# Reading an antibody interface on the CH domain of nuclear anchorage protein 1

The surface this antibody covers is mostly helical, with a tryptophan, several aliphatic side chains, glutamines and an arginine, plus loop residues from both ends of the chain. It belongs to our target, the calponin-homology (CH) domain of nuclear anchorage protein 1.

Target sequence: KAQKNTFTRWINFHLEEHSSSGRIEDLFEDIRDGVLLCHLIEVLTGEALAVHKGRVSKRVHHIANLTTALTVLRRRGLELINNNAADIADGNPRIVLGLIWQIILHFQ

Starting antibody Fv: VH: QITLKESGPTLVKPTQTLTLTCTFSGFSGSFSNIAASWIRQPPGKALEWLASIITPRLIMYNPSLKSRLTVTKDTSKNQVVLTMTNMDPVDTATYYCARNDQFYLDYWGQGTLVTVSS VL: DIQMTQSPSSLSTSVGDRVTITCRASQDILNFLAWYQQKPGKAPKLLIYDASTLQSGVASRFSGSGSGTDFTFTISSLQPEDVATYFCQQGYYFPMTFGQGTKLEIK

Computed backbone of the complex, before any changes:
Amino acid sequence: KAQKNTFTRWINFHLEEHSSSGRIEDLFEDIRDGVLLCHLIEVLTGEALAVHKGRVSKRVHHIANLTTALTVLRRRGLELINNNAADIADGNPRIVLGLIWQIILHFQ
Amino acid sequence: QITLKESGPTLVKPTQTLTLTCTFSGFSGSFSNIAASWIRQPPGKALEWLASIITPRLIMYNPSLKSRLTVTKDTSKNQVVLTMTNMDPVDTATYYCARNDQFYLDYWGQGTLVTVSS
Amino acid sequence: DIQMTQSPSSLSTSVGDRVTITCRASQDILNFLAWYQQKPGKAPKLLIYDASTLQSGVASRFSGSGSGTDFTFTISSLQPEDVATYFCQQGYYFPMTFGQGTKLEIK
């Protein structure tokens, strides 16, 4: 099975602790709007993140959420030089899997 | 310079349990940030991935061998330990540990040949 | 499991020659492919990852290309120290799987 399934289980295990979060069902699609990533970071760090959650979601809101998430991760010491919000918003498998790998290693 | 070294028995009888230890040294930072894998290579054959351990609680096993494998990570000793039950002569191979750089294996131990025979 | 099939199984050629080895995946693995060198009695050494990216400290005569299912490894000018077995590995699916290897010898 693709490595994405293992990472999905890890993410969903943590998201269970979030009182208002959904779950990942398709990692490369569901991470694109940045909402679940922000929720994951809230669980892992205890910080509250400003998340744009509308009925109609636009790319500008996806980029904002992803930028917020990446900013917190970089502040926590993750080296995310080759990670940008646009690639994650596009659901790029290599970028998404690489990001989750770094998060898992950092927060365990 | 990061180095990895496998240690453990070189001869095991059929049905016995194999325990191998991989010891890391020369790395920078915390061992908790190192993910590792076990790989084996039967003589003259292809490499076979056995397991990867990312954190002490996030372990992935080769499904064909999962019922026989246990991998643990001891951050206080900088060690990763492989346990493989019910050894058989077909399990004769050189066993390697390696560091995961995400999808690939960027540093390998020297390997240890384990012979399974009665 | 994803099968990785290499061609040829063995190759004997001369110093200075261009060497080409191919690797085919049984399913699309995007660019999640690595090439390793293994000398007799030694552990494998990572040469190329992400299909075409050269690992730090690896000689520039080594290169890789391809995506999807078909990948190529090239040594532009064979050197005596390149005698080894070379193999590919996919990292997109679990289990990670390896090609059977290509044994490279010098005449």

Every structure and outcome here is a computed prediction, untested by experiment.

Antibody residues carry H: for the heavy chain or L: for the light chain, and target residues have no prefix. Numbering is sequential along each chain and follows no antibody scheme. Each mutant is made from, and compared with, the current lead, which at first is the starting design.

## The heavy chain beside the C-terminal helix

In CDR-H2, H:Thr55 rests against Ile104 and Gln108 of the target. Would you expect H:T55S to loosen the antibody's hold?

Prediction: Yes, it loosens.

The mutant has no reliable modelled pose, so we can only infer why. Serine keeps threonine's hydroxyl but lacks its methyl group, which may provide useful packing.

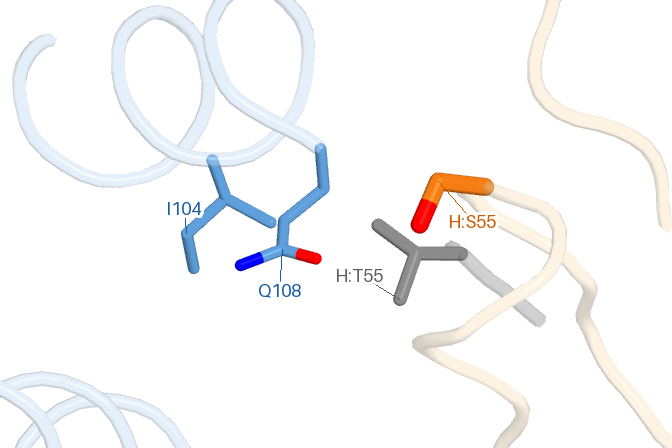
H:T55S beside Ile104 and Gln108, with the old side chain in gray, the new one in orange and target residues in blue. Dashes in these pictures mark polar contacts in a single prediction; the discussion ignores those that don't recur across predictions.

H:Ala35, in CDR-H1, touches Trp101. Which label fits H:A35G: beneficial, detrimental or neutral?

Prediction: Detrimental.

The new contacts are uncertain. Glycine removes the methyl group that meets the indole ring and makes the backbone more flexible, and either change could be costly.

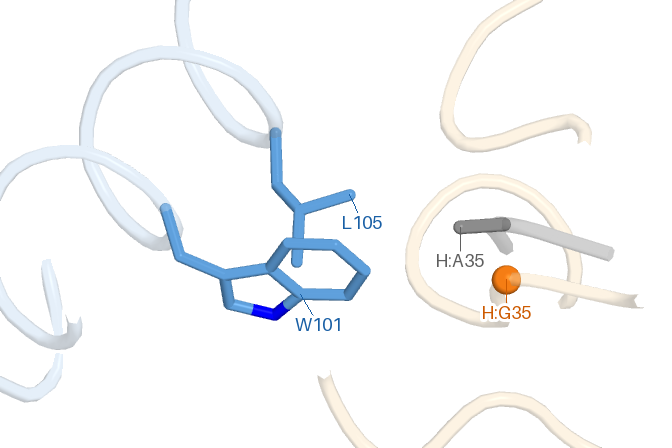
H:A35G with the target's Trp101 and Leu105.

## The CDR3 loops at the target's N-terminus

H:Ala35 is small, but L:Tyr93 in CDR-L3 is a large aromatic residue, lying against Lys1 and Ala2. What is the net effect of L:Y93F on binding?

Prediction: A net loss.

Only a hydroxyl is removed, which suggests that a polar tip suits this spot near the chain's end. Without a dependable pose, we cannot say more.

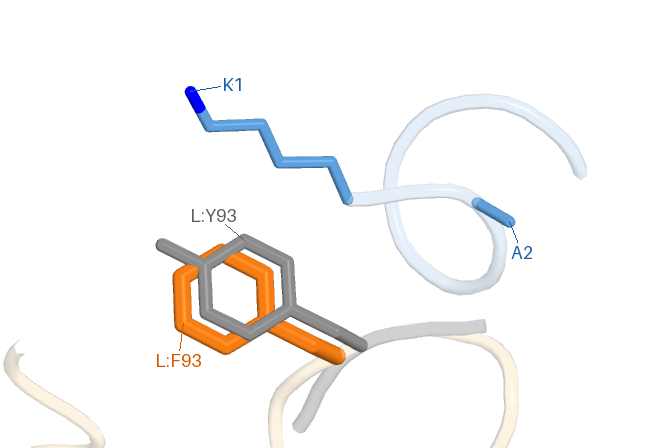
L:Y93F next to the target's Lys1 and Ala2.

H:Phe103, in CDR-H3, packs against Gln3 and Leu97. Is the H:F103H mutant a stronger binder?

Prediction: No, it is a weaker one.

Its placement on the target is unresolved. Histidine is smaller and more polar than phenylalanine, and plausibly a poorer partner for a leucine.

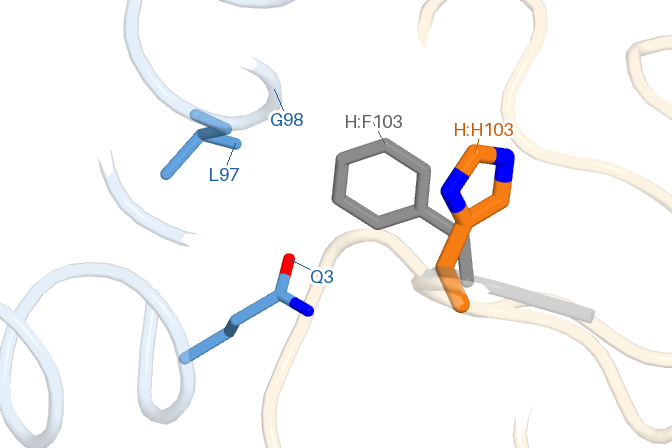
H:F103H among the target's Gln3, Leu97 and Gly98.

Back in CDR-L3, the backbone of L:Tyr92 forms a hydrogen bond with the backbone of Gln3. Would you rate L:Y92A positive, negative or null for affinity?

Prediction: Negative, most likely.

Alanine could make the same backbone bond, so that contact does not explain the result, and no trustworthy pose helps us. The ring may support the loop or cover nearby target surface.

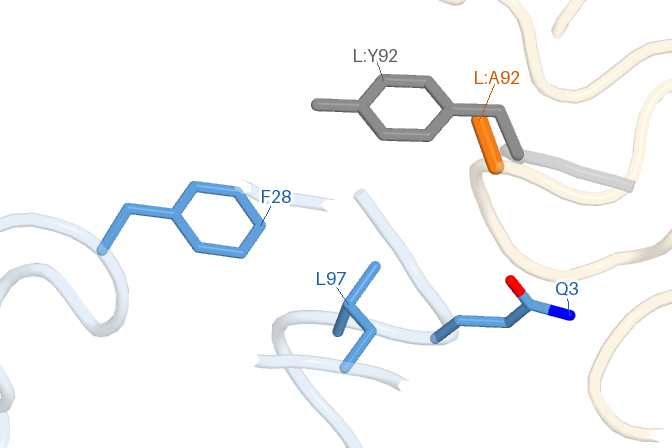
L:Y92A with the target's Gln3, Phe28 and Leu97.

## CDR-H3 and CDR-H1 along the helix

H:Gln102, in CDR-H3, leans on Trp101. If our budget covers only mutants that improve binding, does H:Q102E qualify?

Prediction: It qualifies; binding goes up, and this mutant becomes the current lead.

The glutamate still meets Trp101, and adds a salt bridge to Arg94 and a hydrogen bond to the target's own Gln102. The likely benefit is extra polar contact with almost no change in shape.

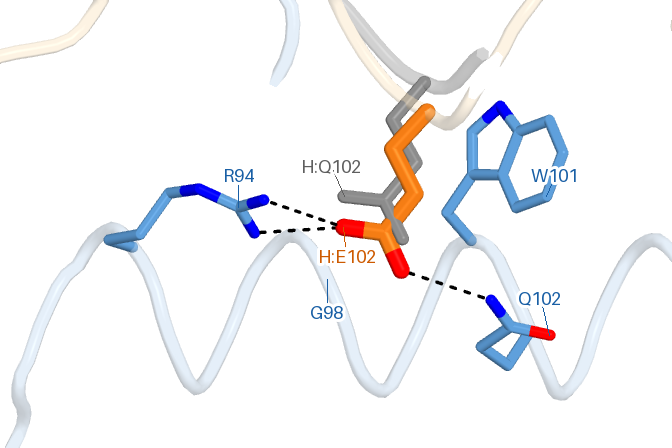
H:Q102E with the target's Arg94, Gly98, Trp101 and Gln102.

H:Ile34, in CDR-H1, only grazes Leu105. Would you expect H:I34F to weaken the hold?

Prediction: Yes, it weakens.

No convincing pose emerges, and so faint an original contact explains little. Perhaps the larger ring disturbs the loop's own packing.

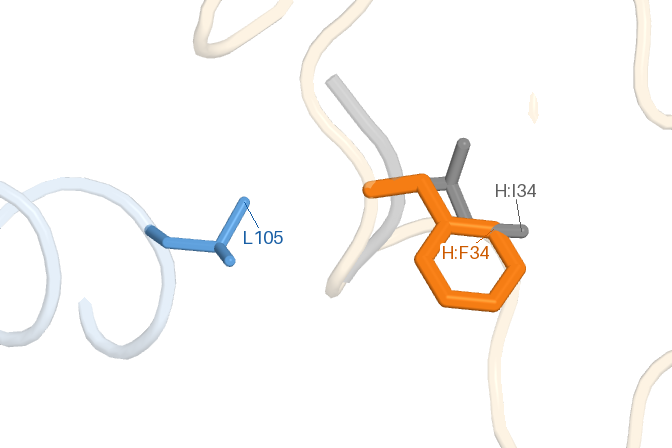
H:I34F near the target's Leu105.

Return to H:Glu102, which contacts Arg94, Trp101 and Gln102. Is H:E102R beneficial, detrimental or neutral?

Prediction: Strongly detrimental.

We have no secure structure, but the chemistry is suggestive. The mutation replaces the acidic partner of Arg94 with a longer, positive side chain, inviting both repulsion and crowding.

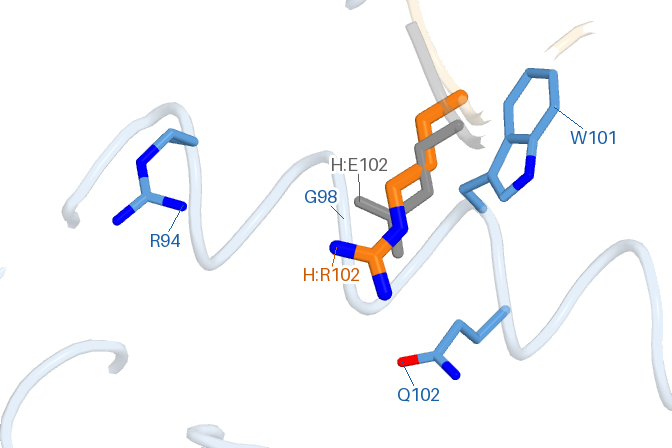
H:E102R with the target's Arg94, Gly98, Trp101 and Gln102.

## The two ends of the target chain

In the current lead, L:Phe94 of CDR-L3 makes a backbone-to-backbone hydrogen bond with Lys1. What is the net effect of L:F94W?

Prediction: A large net gain in binding, and the mutation is carried forward.

Tryptophan keeps that bond and packs against Gln3, a contact phenylalanine makes in the starting design but lacks after H:Q102E. Elsewhere, H:Asn33 gains a hydrogen bond to the backbone of Leu105. The broader ring may therefore help seat the whole Fv.

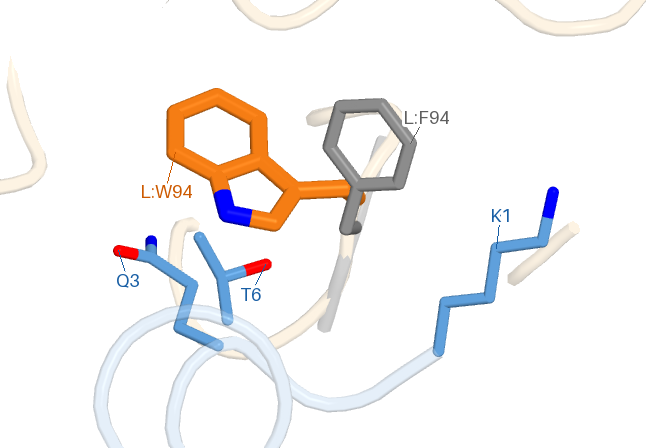
L:F94W beside the target's Lys1, Gln3 and Thr6.

H:Thr55 now touches just Gln108. Does H:T55Y give a stronger binder?

Prediction: No, a far weaker one.

This mutant cannot be placed with confidence. A reasonable inference is that tyrosine is too bulky where CDR-H2 meets the end of the helix.

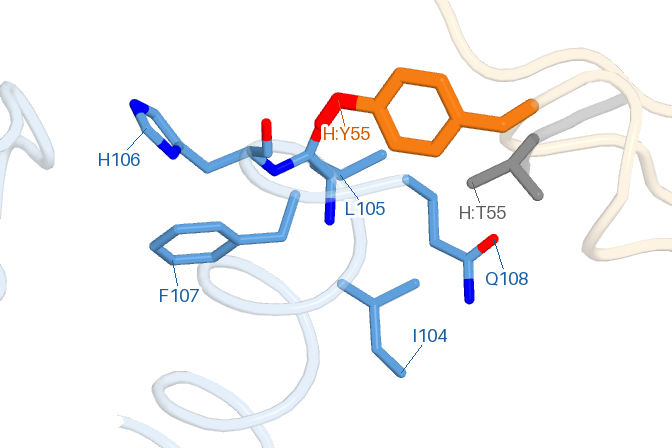
H:T55Y with the target's residues from Ile104 to Gln108.

Now take H:Asn33 in CDR-H1, with its hydrogen bond to the Leu105 backbone. Is H:N33R positive, negative or null for affinity?

Prediction: Positive, most likely, so it joins the current lead.

Arginine trades that bond for a hydrogen bond and packing with His106. Its length probably lets it offer both a polar tip and a surface for the histidine to rest on.

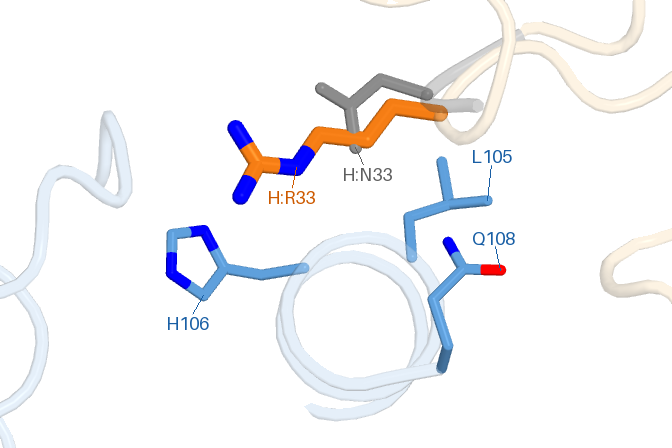
H:N33R with the target's Leu105, His106 and Gln108.

## The light chain around Pro93 and Phe28

L:Leu30, in CDR-L1, sits against Pro93. If we pay only for better binding, does L:L30Y qualify?

Prediction: It does; binding goes up, and we keep the mutation.

Tyrosine also meets Pro93, and aromatic rings often pair well with proline. L:Phe32 now reaches Pro93 too, and L:Tyr92 gains Ala2 and Phe28, while H:Ile54 and H:Asn100 lose touch with Trp101. The benefit may come from a shift toward closer light-chain packing.

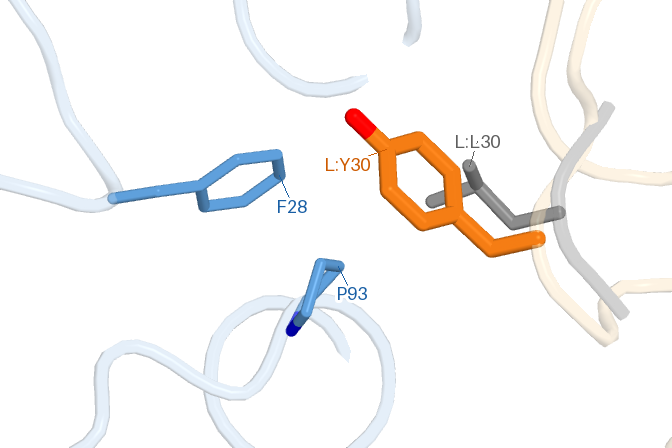
L:L30Y with the target's Phe28 and Pro93.

L:Tyr92 now packs against Ala2, Phe28 and Leu97, besides its backbone bond to Gln3. Would you expect L:Y92W to loosen the hold?

Prediction: Yes, it loosens.

Tryptophan retains the backbone bond and Phe28 but gives up Ala2 and Leu97. L:Tyr30 loses Pro93, H:Phe103 loses Gly98, and the hydrogen bond to the target's Gln102 passes from H:Glu102 to H:Arg33. New packing of H:Ile54 on Trp101 and H:Leu58 on Thr6 apparently fails to compensate. Since alanine also fares worse, tyrosine seems well sized for this site.

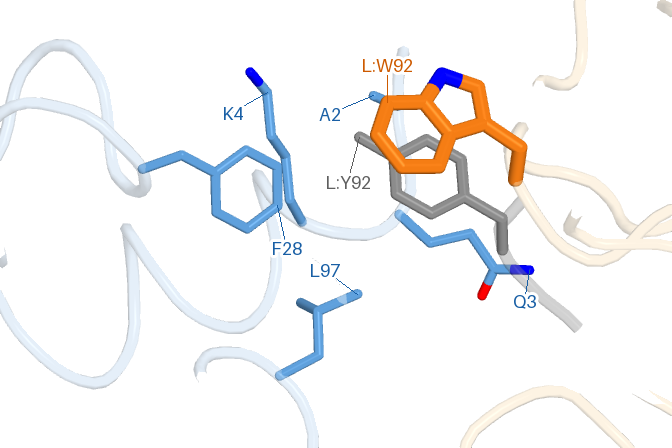
L:Y92W among the target's Ala2, Gln3, Lys4, Phe28 and Leu97.

## The heavy chain around Trp101

H:Ala35 still rests on Trp101. Which label would you give H:A35L: beneficial, detrimental or neutral?

Prediction: Detrimental, by a wide margin.

Leucine touches both Trp101 and Leu105, and H:Ile54 and H:Phe103 also gain contact with Trp101. However, H:Arg33 stops packing on His106, H:Leu58 on Ile104, and H:Phe103 on Phe7. The extra bulk seems to improve local contact at the expense of the wider fit.

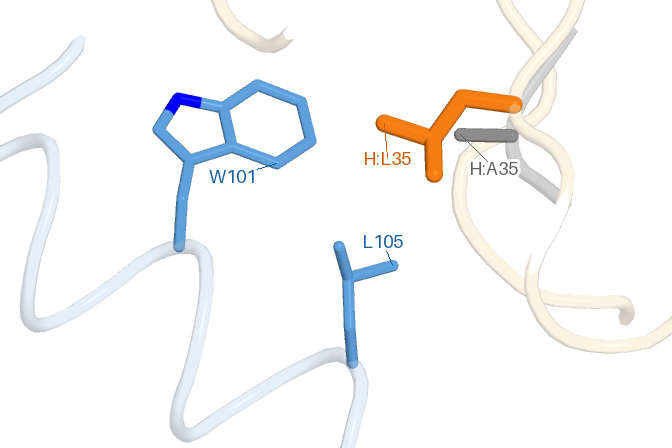
H:A35L beside the target's Trp101 and Leu105.

H:Glu102 retains its salt bridge to Arg94, its packing on Trp101 and its hydrogen bond to Gln102. What is the net effect of restoring glutamine with H:E102Q?

Prediction: Essentially no net effect, so the current lead keeps glutamate.

Glutamine stays against Trp101 and forms a hydrogen bond to Arg94. With the other mutations in place, a neutral partner for that arginine appears sufficient. Glutamate's earlier advantage thus seems to depend on the rest of the interface.

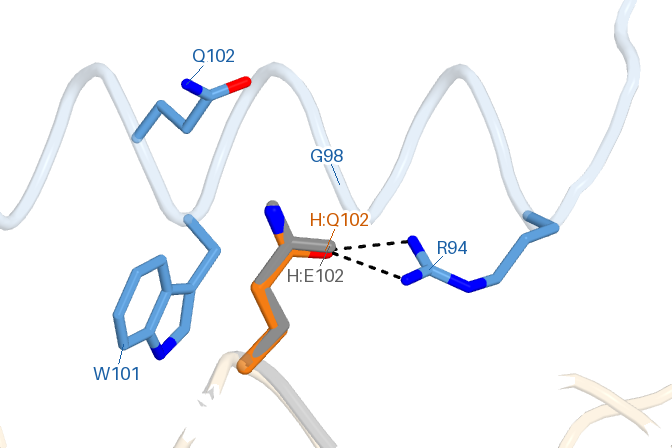
H:E102Q with the target's Arg94, Gly98, Trp101 and Gln102.

## CDR-L3 and CDR-H2 at the terminal loops

L:Tyr93 continues to lie along Lys1 and Ala2. Is the L:Y93R mutant a stronger binder?

Prediction: No, it is much weaker.

Its pose is too uncertain to interpret. Losing the ring and bringing a positive charge near Lys1 could both contribute.

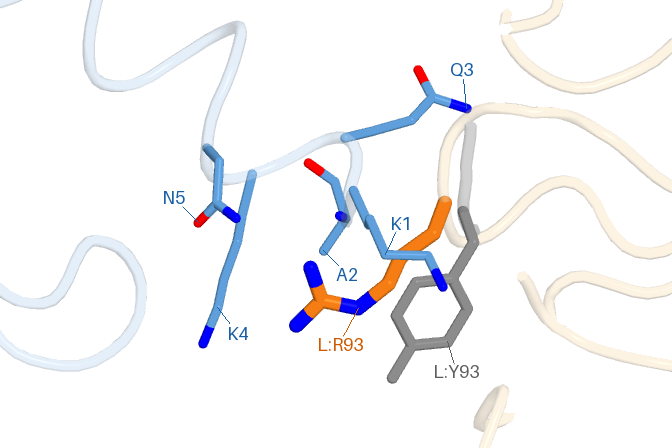
L:Y93R laid onto the earlier design's pose, with the target's residues from Lys1 to Asn5.

H:Thr55 remains in contact with Gln108. Would you rate H:T55F positive, negative or null for affinity?

Prediction: Strongly negative, most likely.

Phenylalanine touches both Ile104 and Gln108, but H:Leu58 loses Ile104, as though the ring displaces its neighbour. With serine and tyrosine also worse, this position appears to favor a compact, branched side chain.

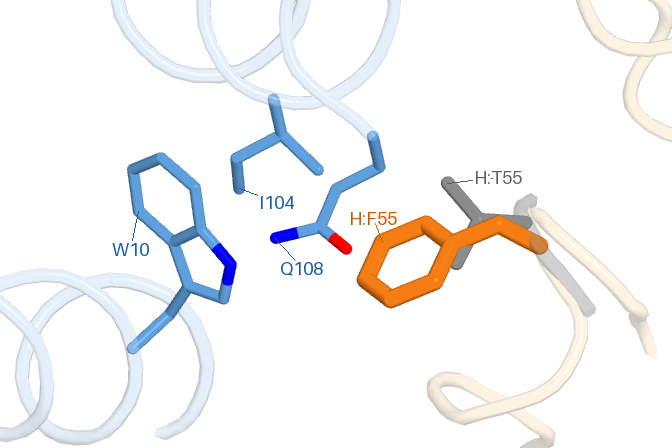
H:T55F with the target's Trp10, Ile104 and Gln108.

## The interface as a whole

The best design in the series combines H:Q102E, L:F94W, H:N33R and L:L30Y. It is predicted to bind far better than the starting design, and its interface is modelled with confidence.

Final sequence: VH: QITLKESGPTLVKPTQTLTLTCTFSGFSGSFSRIAASWIRQPPGKALEWLASIITPRLIMYNPSLKSRLTVTKDTSKNQVVLTMTNMDPVDTATYYCARNDEFYLDYWGQGTLVTVSS VL: DIQMTQSPSSLSTSVGDRVTITCRASQDIYNFLAWYQQKPGKAPKLLIYDASTLQSGVASRFSGSGSGTDFTFTISSLQPEDVATYFCQQGYYWPMTFGQGTKLEIK

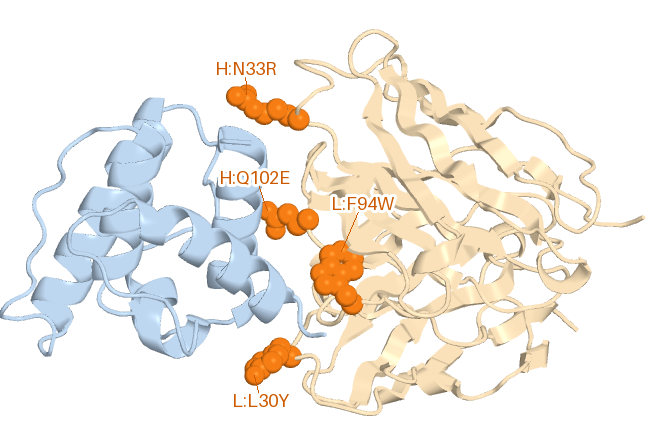
The final complex, with the target in pale blue, the antibody in pale orange and side chains that differ from the start as orange spheres.

What does this target want from a binder? At its N-terminus, the predictions favor an aromatic CDR-L3. The backbones of L:Gly91, L:Tyr92 and L:Trp94 supply hydrogen bonds to Gln3 or Lys1, while L:Tyr92, L:Tyr93 and L:Trp94 provide packing. Aromatic residues also suit the patch from Pro93 to Gly98, covered by L:Tyr30, L:Phe32 and H:Phe103.

For Arg94, the predictions favor acidic or neutral polar partners: L:Asp50 forms a salt bridge, and glutamate and glutamine serve about equally at H:102 in the final background. Further along, they favor small H:Ala35 against Trp101, long H:Arg33 against His106 and compact H:Thr55 against Gln108, with H:Leu58 resting on Ile104.

The largest predicted losses warn against arginine at H:102 or L:93, aromatic rings at H:55 and leucine at H:35. It also appears best to avoid trimming H:Ala35, H:Thr55, L:Tyr92 or L:Tyr93, enlarging H:Ile34 or L:Tyr92, or putting histidine at H:103. Judge a larger side chain by what happens to its neighbours' contacts as well as its own.